# A helical minibinder against carbon monoxide dehydrogenase subunit G

The binder covers a surface built from several strands, two glycine-containing loops and a short helix, where small nonpolar side chains lie alongside a few arginines. This surface belongs to carbon monoxide dehydrogenase subunit G from a Trueperaceae bacterium, and the sequence used may represent one domain of it.

Target sequence: MKLNYDGQEQINADYDAVWAFINNPEKVAKCLPDVEKLEITGDKSFTAHVKVGVGPVRGRFKFDVGLEPDAENNKMNVNLRGGGLGTAIDLTAGANIAQQQEQTQLDWQGEAVVRGPAATVGARVLDRKARELITHVFAEVKRNIDEEQA

Starting binder, 91 residues: SEEEERLRDRLDREFERAFRDYLRELRRARSFRELREAKRRFLRRGNDIANRLAPSLSDAGEAIREVKLMAKFLANVGAEEVAEARRRLRQ

Co-folded model of the target and the binder:
Amino acid sequence: MKLNYDGQEQINADYDAVWAFINNPEKVAKCLPDVEKLEITGDKSFTAHVKVGVGPVRGRFKFDVGLEPDAENNKMNVNLRGGGLGTAIDLTAGANIAQQQEQTQLDWQGEAVVRGPAATVGARVLDRKARELITHVFAEVKRNIDEEQA
Amino acid sequence: SEEEERLRDRLDREFERAFRDYLRELRRARSFRELREAKRRFLRRGNDIANRLAPSLSDAGEAIREVKLMAKFLANVGAEEVAEARRRLRQ
């Protein structure tokens, strides 16, 4: 099952401040919701254990995240691999970063491949949960960068 | 791995078939007893799928437990979908 996401975010900071933040795996990882455990695994990578609840059922998901900066093209590429509840998830994403006067715009898109017992029948719920998580992450990125500028 | 990817695709197909049969039973049910029995049959079928296929995944014990937990999740999703559809028809 393939799922697609895109969006935009305006950050009240210049390009260099945004770039420095998103290149720091520890800062990016702390923007994830409901993290039970976080391990920095390299200069541009981390592992996150996230707890996901749906009704009376709670599952534990583990994700390995890699940040792949492409500074020449003002782009940050992200790969995420992991899963939980018998489900495997492989996400690839890219964010274009452009300064617009005193703000910086992030234009991002991504594709997730989901395999496992709920990939087909659970796709609507999985899509909604992923959108909620992505929205939260970018809101936290913006909030943290805005606070650093204050 | 390629083997785990094929296994997860097989899990998806078997659960999809089991879930469609479950929804059909829920739609035909005329009593709370029949709804409960449909859920029990689906969970038994999901547990059988988990016991048969999940051991071939990495960390077999955990994988079996997680797939069985997914069966419980899907049982709730199916029950909610049918209940919602019935409410709309009565309006």

Every structure and binding outcome here is a prediction from a modeled interface, with nothing measured.

The starting binder presents two helices. On helix 1, Leu11 and Phe15 rest against target Pro117, Asp12 hydrogen-bonds to target Thr120, and Glu16 and Phe19 reach target Val121. On helix 3, Glu66, Leu69 and Met70 gather around target Leu85, Phe73 covers target Val54 and Val57, and Leu74 meets target Val121. Each design makes one substitution in the incumbent, the best binder so far, and is compared with it.

## Around the target's Pro56 and Leu85 loops

N76L, on binder helix 3, is predicted to bind far worse. Asn76 only grazes target Pro56 and Val57, yet with leucine the binder cannot be placed reliably. So light a contact does not explain so large a loss, and the starting design stays.

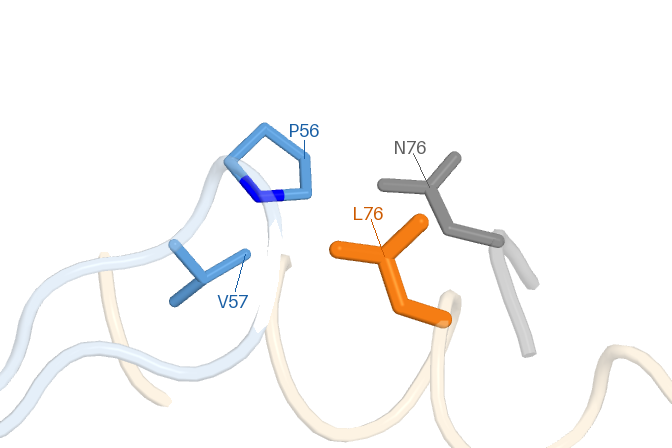
N76L beside target Pro56 and Val57, with the old side chain in gray, the new one in orange and target residues in blue. Only one of the repeated predictions is pictured each time, with dashes for its possible hydrogen bonds; the description keeps to bonds found in a majority of the models.

With L69N, predicted affinity decreases sharply. Binder Leu69 lies against target Leu85, whereas the asparagine design has no dependable binding mode. A polar amide is probably a poor partner for that hydrocarbon side chain, and leucine is retained.

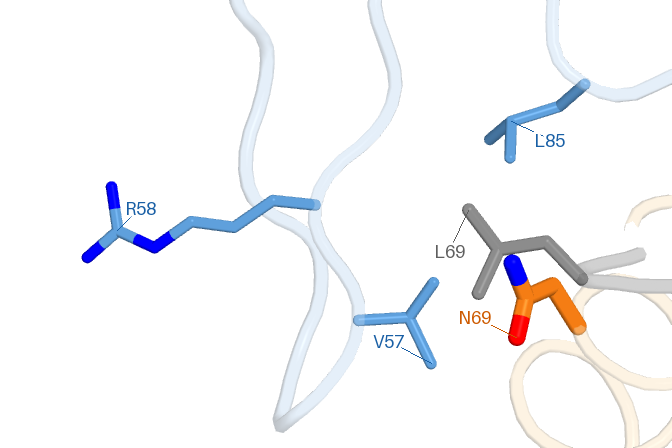
L69N with target Val57, Arg58 and Leu85.

N76T scores below the incumbent. Threonine keeps a polar group where binder Asn76 brushes target Pro56 and Val57, but the arrangement of the complex becomes uncertain. Since leucine also loses here, asparagine's particular shape may matter, although the contacts do not show how.

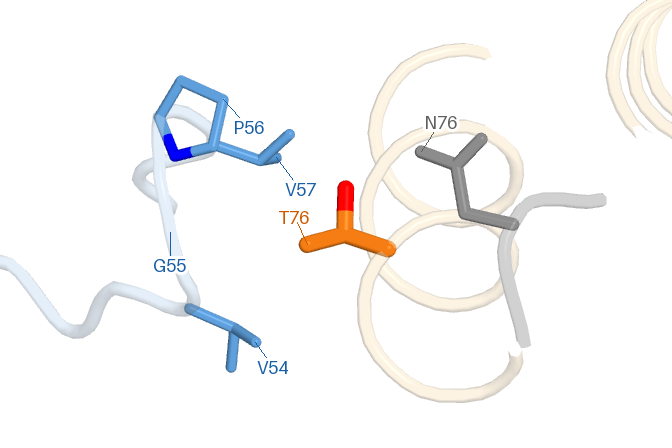
N76T next to target Val54, Gly55, Pro56 and Val57.

R8Y, on helix 1, is predicted to improve binding greatly. Binder Arg8 only skims target Gly116 and Pro117, while Tyr8 lies across target Gly86, Thr87 and Ala88. These small residues plausibly leave a shallow surface that suits a flat ring.

The binder also shifts, so the gain may extend beyond the ring. Its Glu5 forms a salt bridge with target Arg115 while approaching the like-charged target Asp90, and its Leu11 reaches target Gly86. Binder Phe19 and Leu69 leave target Val121 and Leu85, respectively. This design becomes the incumbent.

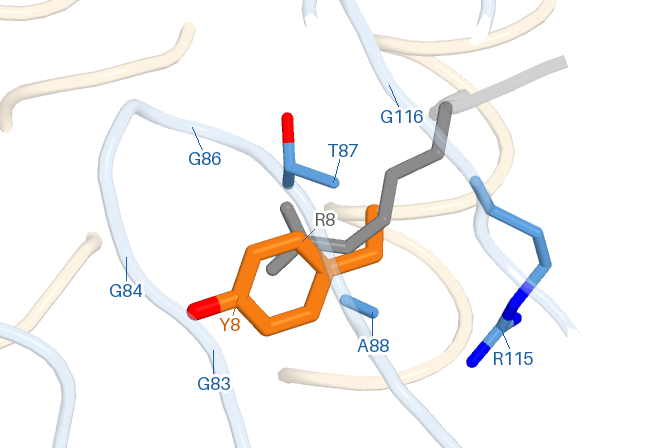
R8Y among target residues including Gly86, Thr87, Ala88 and Gly116.

E66Y is predicted to impair binding severely. In the incumbent, binder Glu66 hydrogen-bonds to the backbone of target Arg60 and leans on target Leu85. No convincing complex emerges with tyrosine, whose bulky ring probably cannot reproduce the carboxylate's approach to the backbone.

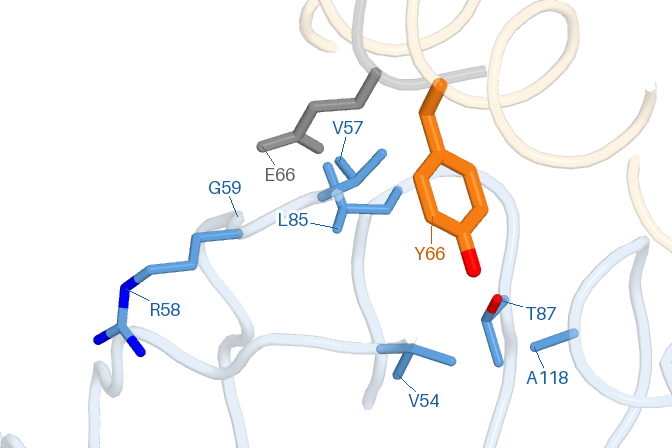
E66Y with nearby target residues, including Val57, Arg58, Gly59 and Leu85.

For L69I, predicted affinity is lower. Binder Leu69 now sits against target Val57, and isoleucine meets target Leu85 instead as the binder moves. Binder Glu66 gains a hydrogen bond to that leucine's backbone, but binder Leu11 trades target Gly86 for Pro117, and binder Asp12 loses its packing against target Arg115. Taken with L69N, this suggests that shape matters here as well as hydrophobicity.

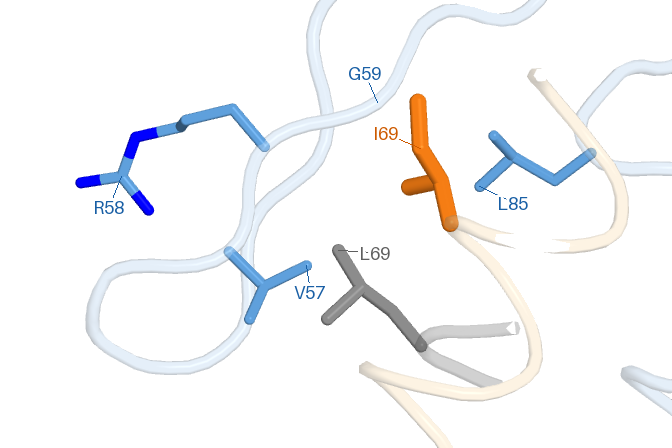
L69I beside target Val57, Arg58, Gly59 and Leu85.

## The target's short helix and neighboring strands

L74S scores far below the incumbent, which still carries R8Y alone. Binder Leu74 nestles against Pro117, Thr120 and Val121 on the target's short helix. With serine, the binder finds no clear seat, probably because a small hydroxyl side chain cannot cover this largely nonpolar patch.

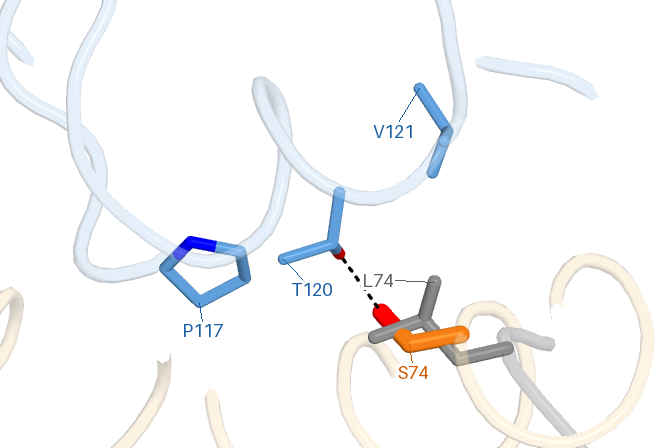
L74S facing target Pro117, Thr120 and Val121.

L74A is predicted to bind much worse. In place of leucine's broad contact with the short helix, binder Ala74 just reaches target Val121, and binder Glu66 loses its hydrogen bond to the backbone of target Arg60. Alanine is nonpolar and favors helices, so the position seems to need reach as well.

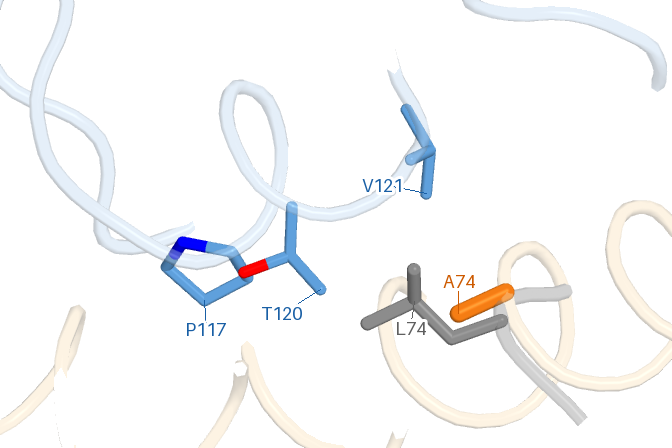
L74A against target Pro117, Thr120 and Val121.

Predicted affinity decreases steeply with Y8G. The binder loses the ring that covers target Gly86, Thr87 and Ala88, and its placement becomes unreliable. Glycine offers no side chain in return and may also loosen helix 1. Tyr8 stays.

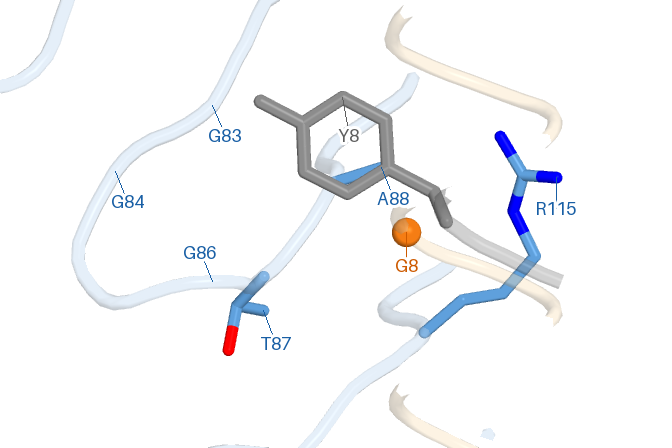
Y8G laid onto the incumbent's pose, near target residues including Gly86, Thr87 and Ala88.

The M70Y design has much lower predicted affinity. Binder Met70 touches target Val57, Leu85, Pro117 and Ala118, linking both loop regions to the short helix. Tyrosine yields no trustworthy complex, which suggests that this junction accommodates a slender, flexible chain more easily than a rigid ring.

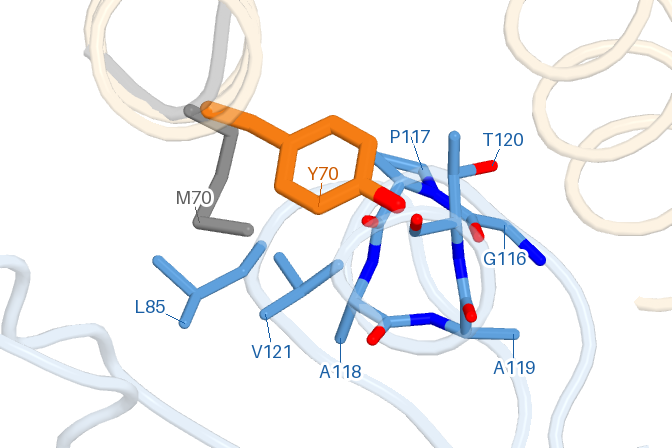
M70Y superimposed on the incumbent's pose, with target residues including Leu85, Pro117 and Ala118.

E5Q is predicted to impair binding. Binder Glu5 pairs with target Arg115 but also lies near target Asp90, while neutral Gln5 makes only glancing contact with target Arg81 and Arg115. Removing the charge should relieve any repulsion, but the salt bridge goes with it and is apparently worth more.

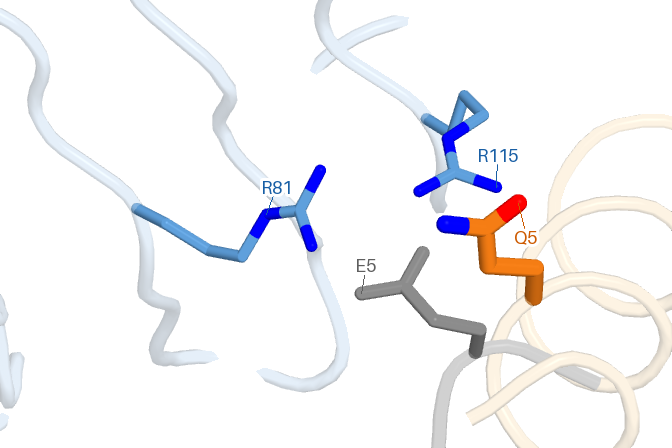
E5Q near target Arg81 and Arg115.

With L74K, the design is predicted to bind far worse. Leucine's fit against target Pro117, Thr120 and Val121 gives way to an ill-defined complex. Lysine has length, but its charged tip would probably have to shed water on a patch that offers no opposite charge.

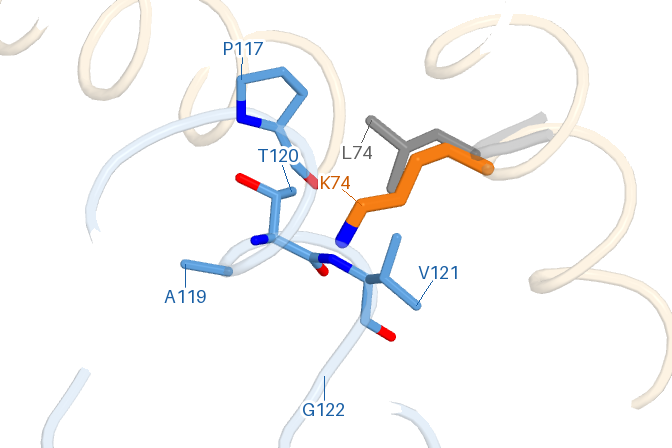
L74K overlaid on the incumbent's pose, with target residues including Pro117, Thr120 and Val121.

## A binder loop and the face toward target Arg115 and Thr120

L57F, in a binder loop, scores far below the incumbent. Binder Leu57 has only a faint contact with target Gly86, and phenylalanine makes no consistent contact at all. The binder nevertheless moves, with its Tyr8 leaving target Gly86 and Thr87 and meeting target Arg115. The cost may therefore be indirect, arising from how helix 1 sits.

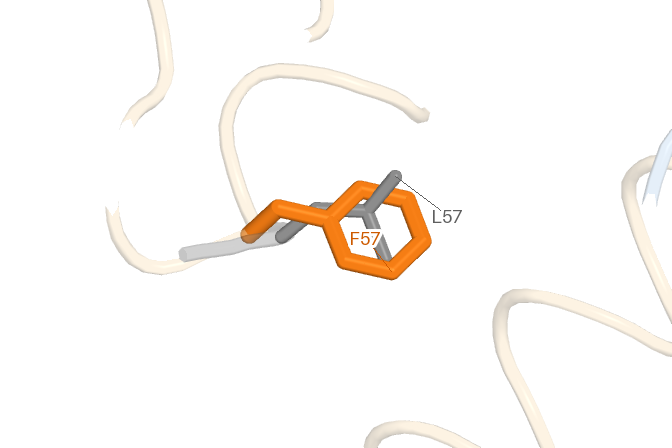
L57F with the old binder laid onto the new pose and no target residue close enough to draw.

E16R is predicted to impair binding greatly. Binder Glu16 grazes target Thr120, and arginine adds only slight contacts with target Met1 and Ala119. The larger changes come from a shift of the binder: helix 3 gains contacts with target Leu85, but binder Glu5 loses its salt bridge to target Arg115 and binder Leu11 leaves target Gly86. These losses on helix 1 may outweigh the gains.

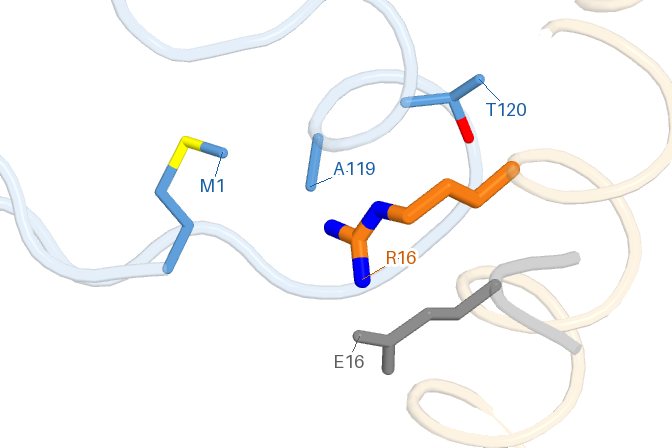
E16R alongside target Met1, Ala119 and Thr120.

With E5D, predicted affinity increases. Binder Glu5 bridges to target Arg115 alone, whereas Asp5 pairs with both target Arg81 and Arg115 and adds a hydrogen bond to the latter involving the backbone. The close approach to target Asp90 disappears. Read alongside E5Q, this suggests that the negative charge is useful and the shorter side chain places it better. Asp5 joins Tyr8 in the incumbent.

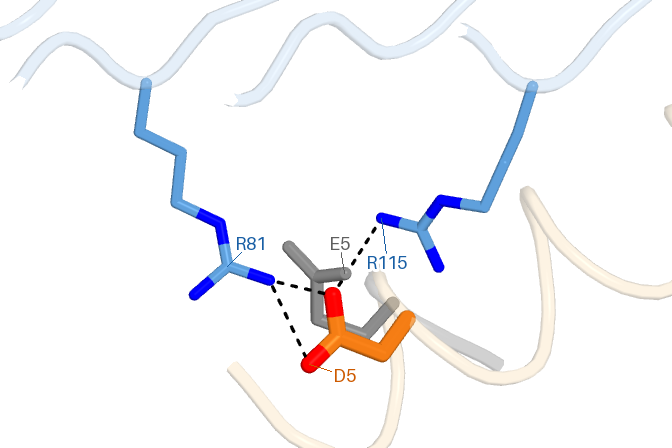
E5D near target Arg81 and Arg115.

F19L is predicted to bind much worse. Both phenylalanine and leucine rest against target Thr120, so the local contact does not account for the difference. Elsewhere, binder Met70 loses touch with target Val57, hinting that the ring may help hold the binder's helices in position.

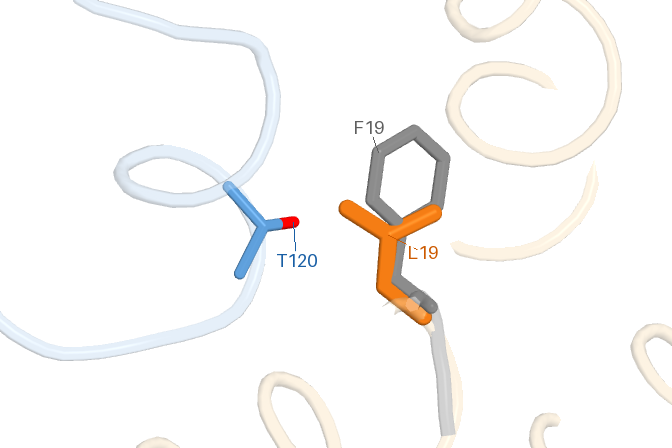
F19L beside target Thr120.

For L74E, predicted affinity is far lower. A carboxylate replaces the leucine that covers target Pro117, Thr120 and Val121, and the binder no longer settles into a credible position. As with lysine, the likely cost is burying a charge without a partner.

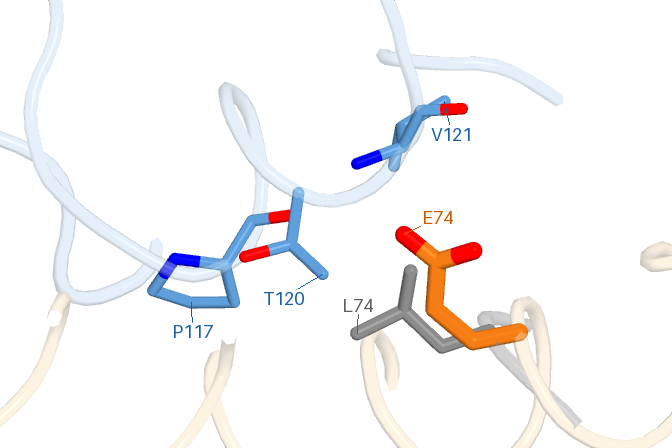
L74E laid onto the incumbent's pose, facing target Pro117, Thr120 and Val121.

L74R scores far below the incumbent. With arginine in place of the leucine against the target's short helix, the binding geometry is again uncertain. Small residues and charges of either sign all lose here, which points to a need for nonpolar bulk.

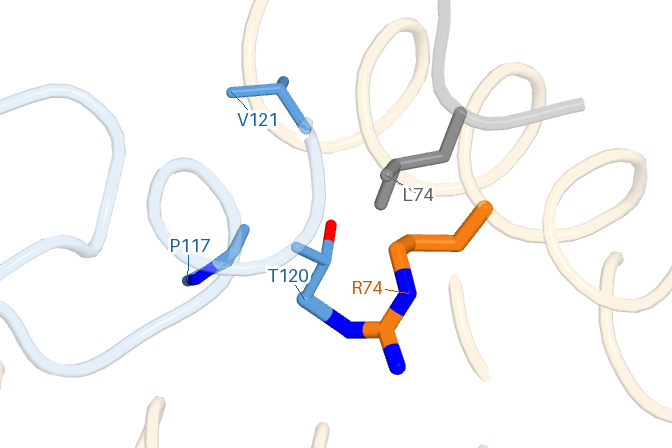
L74R with target Pro117, Thr120 and Val121.

## The interface as a whole

The best design carries R8Y and E5D, and its predicted affinity is far higher than that of the starting binder. Its interface is modeled with confidence.

Final binder: SEEEDRLYDRLDREFERAFRDYLRELRRARSFRELREAKRRFLRRGNDIANRLAPSLSDAGEAIREVKLMAKFLANVGAEEVAEARRRLRQ

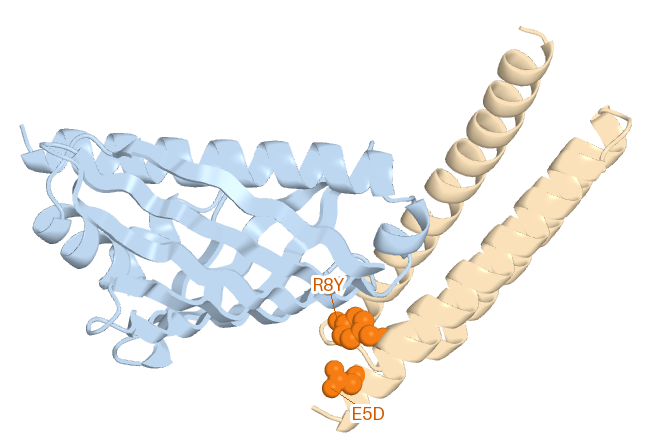
The final complex, with the target in pale blue, the binder in pale orange and the side chains that differ from the start as orange spheres.

The predictions favor a nonpolar center on binder helix 3. Leu69 meets target Val57, flexible Met70 fits among target Val57, Leu85, Pro117 and Ala118, and Leu74 covers target Pro117, Thr120 and Val121. Binder Phe73 spans target Val54 through Val57 and reaches Val121, although no substitution tests it. Beside this center, binder Glu66 hydrogen-bonds to the backbone of target Arg60 and Leu85, and the untested Glu62 pairs with that arginine.

On helix 1, they favor tyrosine's ring at position 8, over target Gly86 to Ala88, and a short acidic side chain at position 5, within reach of target Arg81 and Arg115. Phenylalanine is preferred to leucine at position 19, against target Thr120. Binder Asp9 and Asp12 also engage target Arg115, and Phe15 meets target Pro117, though these three are never varied.

The changes to avoid, by these predictions, are a small or charged residue at binder position 74, tyrosine at 66 or 70, asparagine or isoleucine at 69, and loss of the ring at 8 or the charge at 5. Binder Glu16, Leu57 and Asn76 also deserve caution: they hardly contact the target, yet every replacement tried there lowers predicted affinity.